How does a binder grip a site where much of what is on offer is bare backbone? The target here, a bacterial glutaredoxin domain-containing protein, presents glycine-containing loops whose amides and carbonyls need precisely placed hydrogen-bond partners. Beside them, helices mix oily side chains with polar ones, and a nanobody has to fit both kinds of surface at once. All structures and binding effects below are computed, not measured in a laboratory.

The target: MKKVKIYTTTTCPYCRMEKDFLDSKKVQYEEVLIDHDTKAAQEMMNLSGQLGVPFTSVTDENGKEATILGFDKREIAYQIGISVD

The starting nanobody: EVQLVESGGGVVQPGGSLRLSCAASGFTFSEYIMSWVRQAPGKGPEWVSWILPSTGAGFYADSVKGRFTISRDNSKNTLYLQMNSLRPEDTALYYCARDVYYYGGTGIEYSSQGTLVTVSS

Structure prediction before any mutation:
């Protein structure tokens, strides 16, 4: 029921690593590619206050949002509620 | 082989201007987000600005908004940073980078020698 959104670029190797991790855990997520979408890139900047991908947003059932900068496997797993294994 | 070579650094007074250049080779420059990263003495790297490959839209850290302008010339495989109203805290080694990615939430990955900008009276 948590919504997972990952902001990526088409050329980012660490974005692929994060997607592979989420896929292996069968986590549903929306990928937002920013390299050809000025609005998406601006959205990521507004949320993160920093430059960089992958950037992950996890929204719970109450609409409370947590954000993770970079492929921080442990923090991503914690926010989603899955094991790192 | 990917190569990024920065130039245009130097010593300048507060309030001064510099224009940095980054010559790129070994990859299809027009397909990539390009970025500027700086590292001040004794500090970790900080993203300064990045620019989309297709639209040319530029994005900036709050600390440089309104003073710095990123641009690119895809026909020359060259990335630029126009730095105006320079301040002592802008003193840093400036690097260009291909893409804008982190690993593990701790570091910015870059691959060049950089060009030194020193802002002092």

Residues are numbered sequentially along each chain, without an antibody numbering scheme. Each round alters the parent sequence, meaning the best design so far.

## Round 1: W50Y + G105Q

The binder's Trp50 lies against target Ile34, Ala41, Met44, Met45 and Leu51, while its Gly105 grazes target Leu69 and Asp72. Does W50Y + G105Q improve complementarity? No, predicted binding is far worse, and no reliable pose emerges. Tyrosine may cover this oily patch less well than tryptophan, though the glutamine could also be responsible.

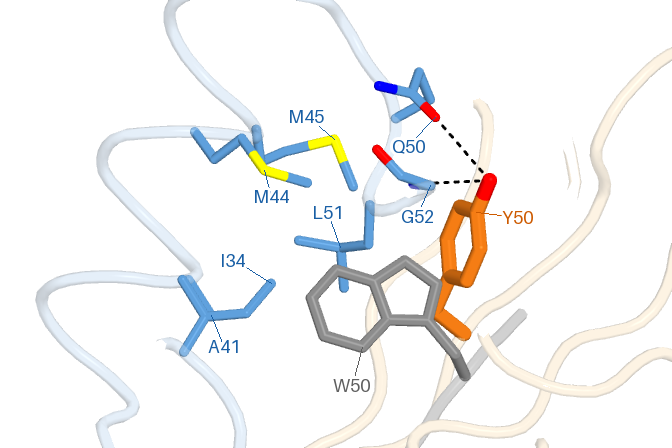
W50Y near target Ile34, Met45 and Leu51, with the old side chain gray, the new one orange and target residues blue. Here and below, any dashes link polar atoms that lie close in one sampled model; some don't hold up in repeat predictions, and the text doesn't count them.

## Round 2: V100K + Y101K + E109D

Binder Val100 pairs backbones with target Val53, Tyr101 covers target Cys12, Pro13 and Tyr14, and Glu109 hydrogen-bonds to that same Tyr14. How does V100K + Y101K + E109D affect the bound state? It is predicted to be strongly destabilised, with no dependable geometry to inspect. Neighbouring lysines are plausibly costly to bury against this uncharged surface.

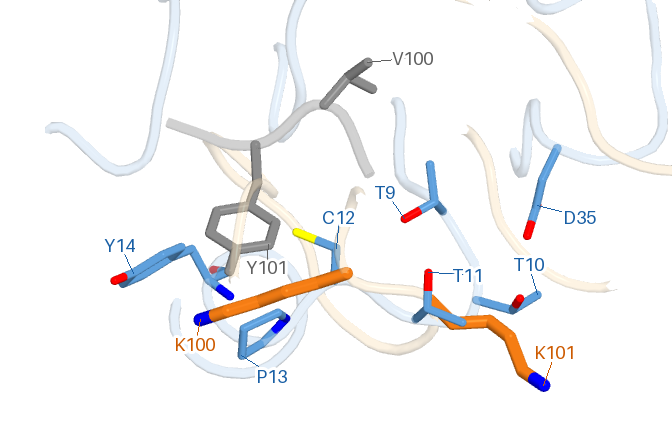
Y101K and V100K laid onto the parent's pose, near target Thr11, Cys12, Pro13 and Tyr14.

## Round 3: Y32H + I33R + D99I

Target Thr11 touches binder Tyr32 and hydrogen-bonds to binder Asp99, while the binder's Ile33 rests on target Ile34 and Asp35. Would Y32H + I33R + D99I bind more weakly than the parent sequence, or more strongly? More weakly, the prediction says. The pose is uncertain, but a lost hydrogen bond or a crowded arginine could contribute.

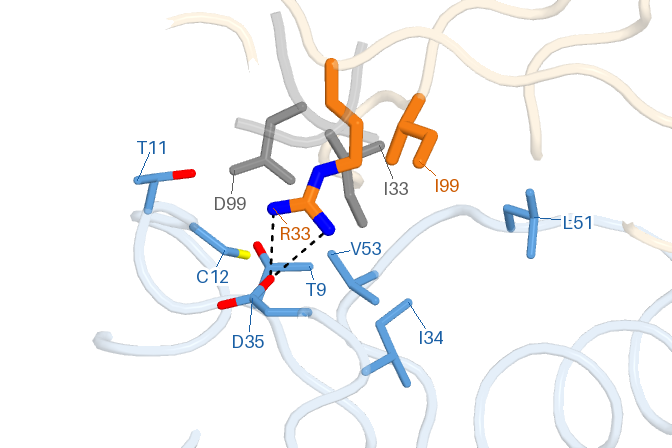
I33R and D99I near target Thr11, Ile34 and Asp35.

## Round 4: Y32R + I33D + Y102I

Binder Tyr32 and Ile33 change again, now with Tyr102, which lies across target Leu51, Gly52, Leu69 and Gly70 and bonds to the backbone of target Leu51 and Val53. Does Y32R + I33D + Y102I make a better fit? No, computed binding worsens, and the nanobody cannot be placed reliably. The new aspartate may repel target Asp35, and isoleucine lacks a flat face to lay over glycines.

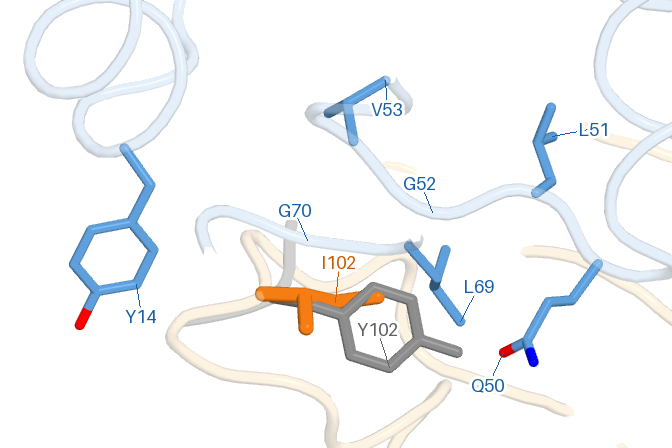
Y102I near target Leu51, Gly52, Leu69 and Gly70.

## Round 5: V100Q + Y103F + G104W

In the binder's long loop, Val100 touches target Gly52, Tyr103 meets target Tyr14 and Phe71, and Gly104 pairs backbones with target Phe71. What does V100Q + Y103F + G104W do to the bound state? The modelled complex is greatly destabilised and has no trustworthy pose. One suspect is the tryptophan, which may not fit where glycine lets the backbones approach closely.

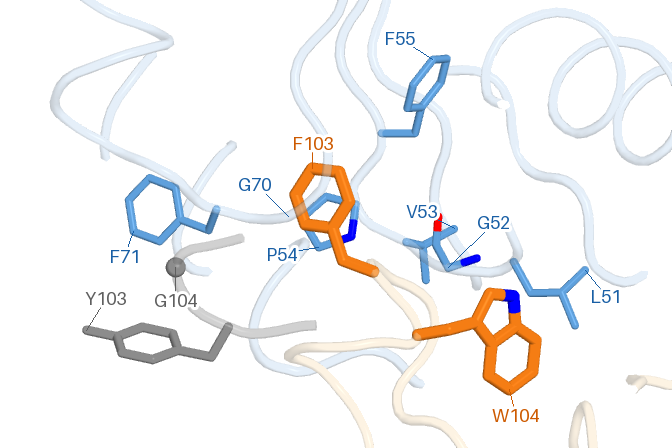
G104W and Y103F laid onto the parent's pose, near target Pro54, Gly70 and Phe71.

## Round 6: Y32R + L52H + F59Q

Binder Tyr32 touches target Thr11, Leu52 meets target Asp35, Thr38 and Ala41, and Phe59 covers target Ala41, Gln42 and Met45. Would Y32R + L52H + F59Q hold on more loosely or more tightly? Much more loosely, by prediction. No clear pose results, but more polar side chains probably give up useful hydrophobic contact along the target helix.

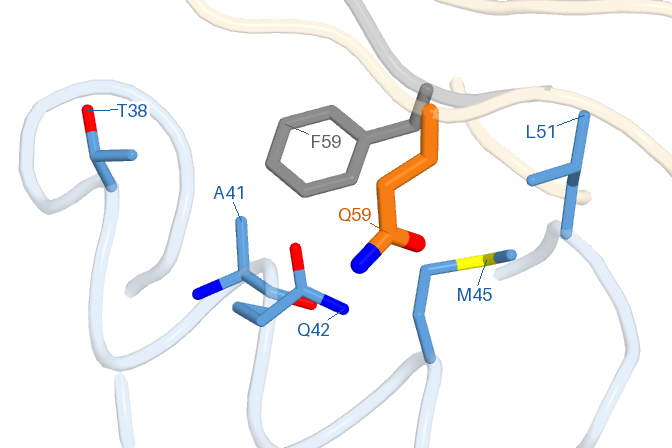
F59Q laid onto the parent's pose, beside target Ala41, Gln42 and Met45.

## Round 7: Y102F + I108Y

The hydroxyl of binder Tyr102 bonds to the backbone of target Leu51, whereas binder Ile108 has no consistent partner. Does Y102F + I108Y improve complementarity? Yes, predicted binding improves, and this becomes the parent sequence.

Binder Phe102 gives up the hydroxyl bond but stays over target Gly52, Leu69 and Gly70, and its backbone now pairs with target Phe71 as well as Val53. Binder Tyr108 makes no lasting contact. Elsewhere, binder Trp47 gains target Gln50, while Val100 leaves target Gly52 and Glu109 leaves target Tyr14. Removing the hydroxyl may let the loop settle into better backbone pairing, although the two changes are not tested separately.

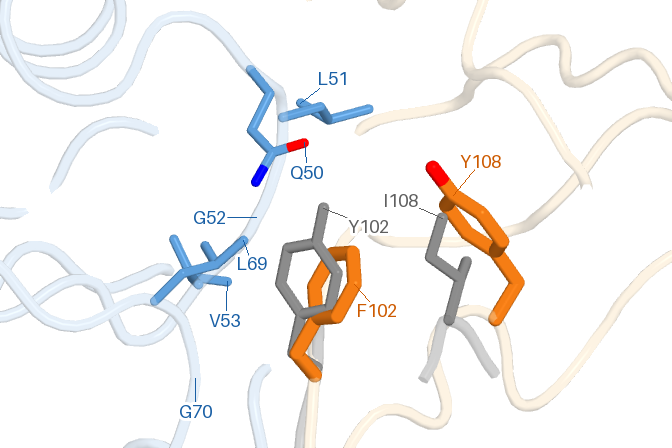
Y102F and I108Y, with target Leu51, Gly52, Val53, Leu69 and Gly70.

## Round 8: T55G + F102L + Y103E

Binder Thr55 hydrogen-bonds to target Thr38, Phe102 covers the target's loop glycines, and Tyr103 nestles against target Tyr14, Met17 and Phe71. How does the bound state respond to T55G + F102L + Y103E? It is severely destabilised in the prediction, leaving no credible pose. Losing both rings, and putting a charge into a hydrophobic patch, is a likely cause.

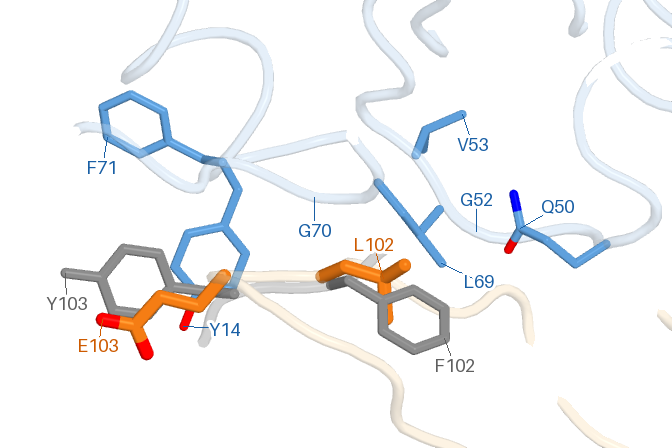
F102L and Y103E near target Tyr14, Gly52, Gly70 and Phe71.

## Round 9: V100P + F102Y + T106S

Binder Val100 touches target Leu51 and, like binder Phe102, pairs backbones with target Val53. Binder Thr106 has no regular contact. Would V100P + F102Y + T106S be a weaker binder or a stronger one? It is expected to be weaker.

Binder Pro100 still touches target Leu51 but loses the backbone bond, as expected of a residue with no amide hydrogen. The restored Tyr102 lacks the contacts with target Leu69, Gly70 and Phe71. Both losses suggest that backbone pairing matters.

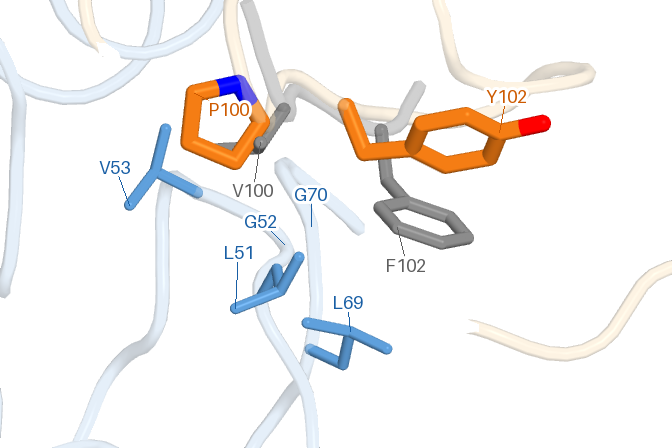
F102Y and V100P near target Leu51, Gly52 and Val53.

## Round 10: S35I + D99L

Binder Ser35 just brushes target Leu51, and binder Asp99 hydrogen-bonds to target Thr11. Does S35I + D99L improve the match between the surfaces? No, modelled binding worsens.

Both new side chains reach target Leu51, and the leucine also meets target Gly52 and Val53. However, the hydrogen bond disappears, binder Tyr32 leaves target Thr11, and binder Trp50 loses target Ile34 and Met44. The added bulk seems to displace existing contacts.

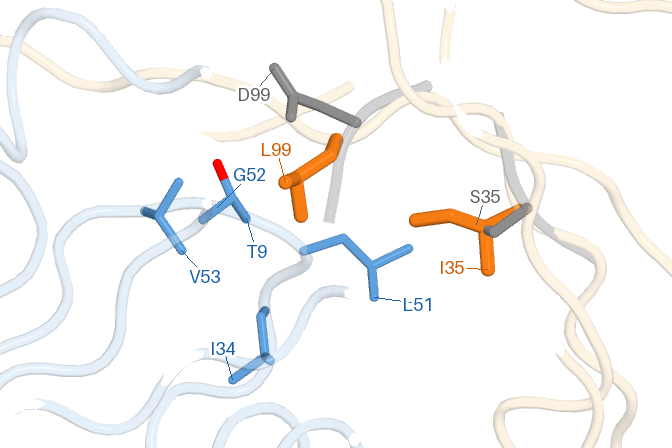
D99L and S35I near target Leu51, Gly52 and Val53, with the old binder laid onto the new pose.

## Round 11: F59D + Y101P + Y103T

Binder Phe59 leans on the helix carrying target Met45, while the binder's Tyr101 and Tyr103 both meet target Tyr14 and its surroundings. What is the impact of F59D + Y101P + Y103T on the bound state? The calculation finds it heavily destabilised, without a convincing pose. Stripping out these rings probably removes too much packing, and proline may also distort the loop.

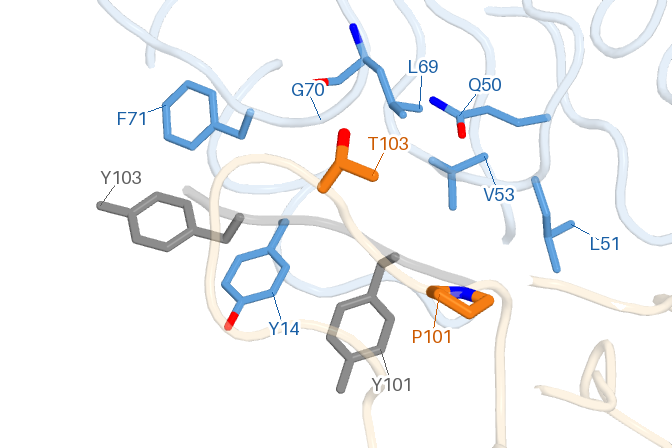
Y101P and Y103T laid onto the parent's pose, near target Tyr14, Val53 and Phe71.

## Round 12: F29V + T55D + V100M

Binder Phe29 has no stable target contact, Thr55 bonds to target Thr38, and Val100 sits against target Leu51. Would F29V + T55D + V100M weaken or strengthen binding? Stronger binding is predicted, and all three changes enter the parent sequence.

Binder Met100 keeps the backbone bond to target Val53 and reaches target Gln50 and Gly52, while Asp55 preserves the bond to target Thr38. Binder Ser54 gains a bond to the backbone of target Asp35, Phe59 gains target Leu51, Trp50 trades target Ile34 for Gln50, and Trp47 loses target Met45 and Gln50. Flexible methionine may follow the target loop better than valine, but the gain belongs to the whole set.

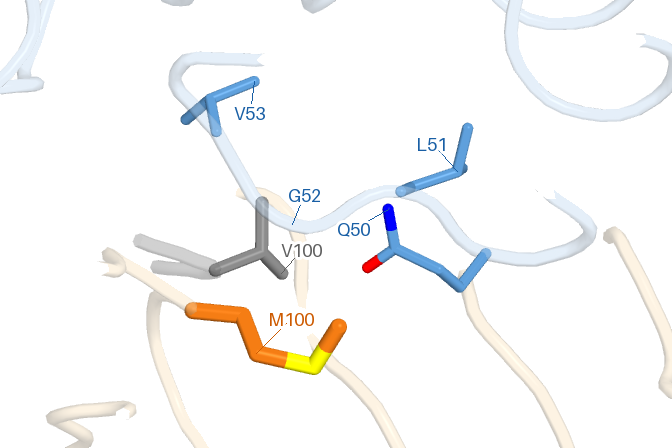
V100M beside target Gln50, Leu51, Gly52 and Val53.

## Round 13: E31D + G58A + G105S

The binder's Glu31, Gly58 and Gly105 make no persistent contact with the target. Does E31D + G58A + G105S improve complementarity? No, predicted binding is about the same, so the parent sequence stays. The replacements also remain unengaged, and binder Ser54 loses its bond to target Asp35 at no evident net cost.

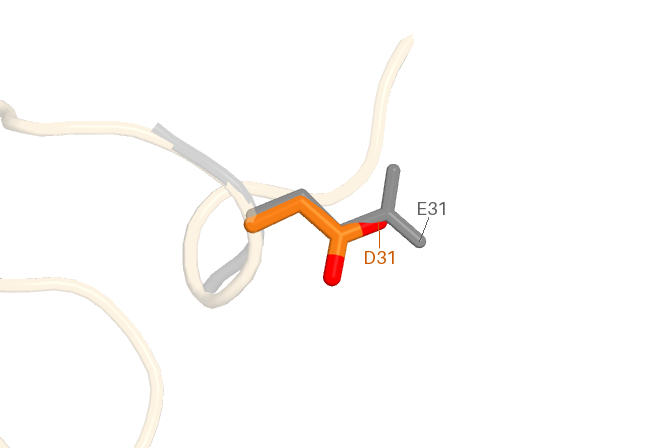
E31D, with no target residue close enough to be drawn.

## Round 14: S30R + E31D + S54G

Binder Ser30 and Glu31 lack regular partners, but Ser54 bonds to the backbone of target Asp35 and touches target His36. How does S30R + E31D + S54G alter the bound state? It is computed to be less stable.

None of the new residues engages the target. Binder Asp55 loses its bond to target Thr38, although Asp99 regains one to target Thr11. The lost bonds might contribute, but these changes cannot be judged separately here.

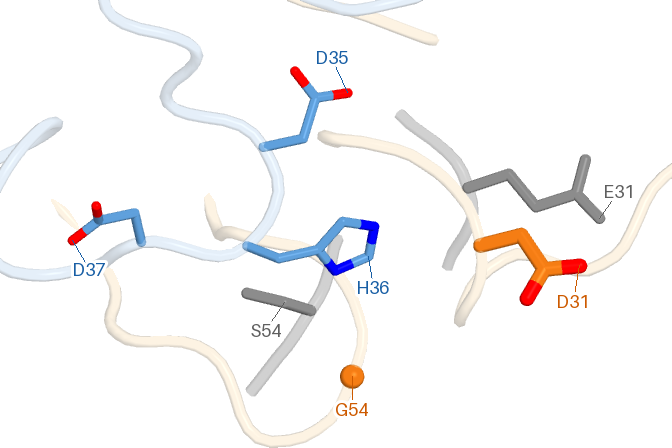
S54G and E31D, with target Asp35, His36 and Asp37.

## Round 15: D55T + F102Y + Y103E

Binder Asp55 bonds to target Thr38, Phe102 pairs with target Val53 and Phe71, and Tyr103 contacts target Tyr14, Met17 and Phe71. Would D55T + F102Y + Y103E bind less tightly than the parent sequence, or more? Far less tightly, according to the model.

Binder Thr55 and Tyr102 only skim the target, and Glu103 retains just target Tyr14. Since the first two changes restore starting residues, suspicion falls mainly on the glutamate, a poor chemical match for this oily patch.

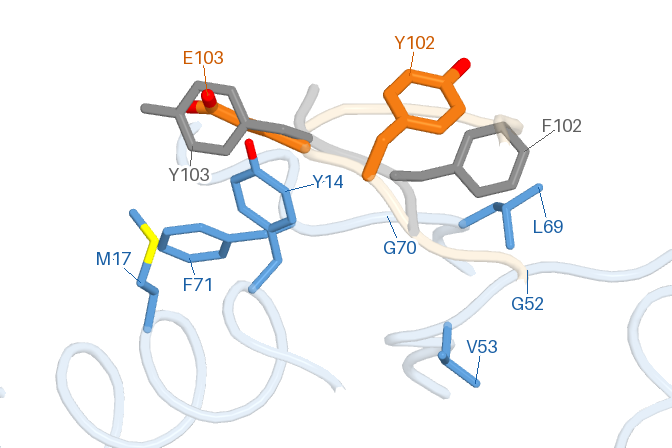
F102Y and Y103E near target Tyr14, Met17, Val53 and Phe71.

## Round 16: S30R + S54G + G58A

Binder Ser54 contacts target Asp35 and His36, while the binder's Ser30 and Gly58 have no settled partners. How would you characterise the effect of S30R + S54G + G58A on the bound state? It is predicted to be stabilised, and the changes are kept.

The new residues make no sustained contact, and binder Asp55 again loses its bond to target Thr38. Round 14 shares these losses with the opposite outcome, differing only in having E31D instead of G58A. The contacts do not explain the difference.

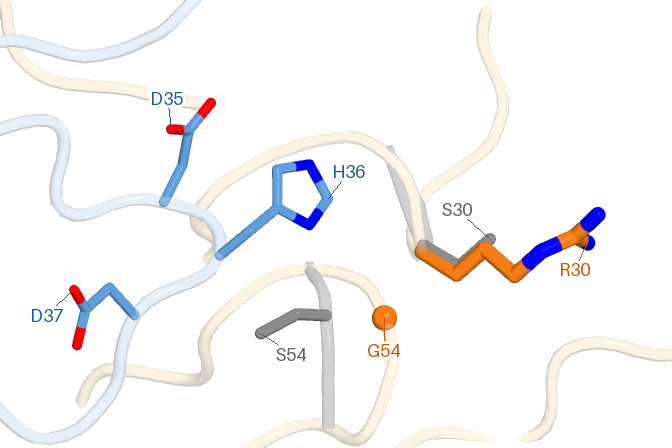
S54G and S30R, with target Asp35, His36 and Asp37.

## The resulting design

The best design comes from round 16 and carries F29V + S30R + S54G + T55D + G58A + V100M + Y102F + I108Y. It is predicted to bind far better than the start, with moderate confidence in the modelled interface.

Its sequence: EVQLVESGGGVVQPGGSLRLSCAASGFTVREYIMSWVRQAPGKGPEWVSWILPGDGAAFYADSVKGRFTISRDNSKNTLYLQMNSLRPEDTALYYCARDMYFYGGTGYEYSSQGTLVTVSS

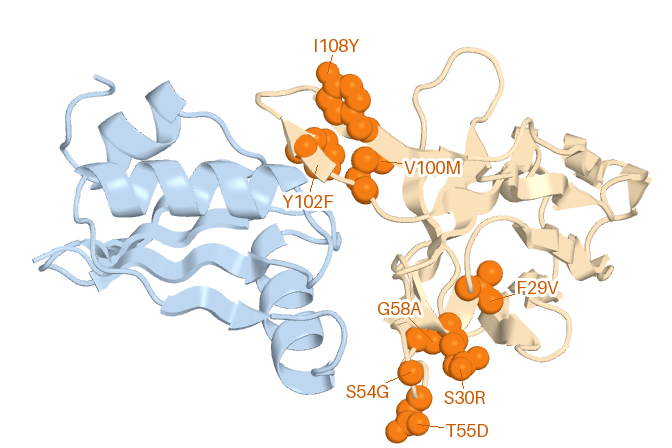
The whole final complex, with the target pale blue, the binder pale orange and side chains that differ from the start as orange spheres.

## What this target wants

The predictions favour a binder loop that pairs with the target's backbone: Met100 and Phe102 with target Val53, and Phe102 and Gly104 with target Phe71. The best design has a flexible hydrophobic side chain at binder position 100, a ring without a hydroxyl at 102 and glycine at 104. Aromatic neighbours complete the grip, with binder Tyr101 covering target Thr11 through Tyr14, Tyr103 meeting target Tyr14, Met17 and Phe71, and Tyr108 also reaching target Tyr14.

They also favour a second hydrophobic cluster, in which binder Trp50, Leu52 and Phe59 cover the target helix from Thr38 to Met45 and nearby Leu51. Binder Tyr32 and Ile33 lend support at target Thr11, Ile34 and Asp35. Hydrogen bonds from binder positions 54 and 55 appear dispensable.

Because every round combines changes, lessons about single positions remain inferences. Still, the predictions argue against replacing interface rings with charged or small polar residues, putting proline into the paired loop, or crowding binder positions 35, 99 and 104 with bulky hydrophobic side chains.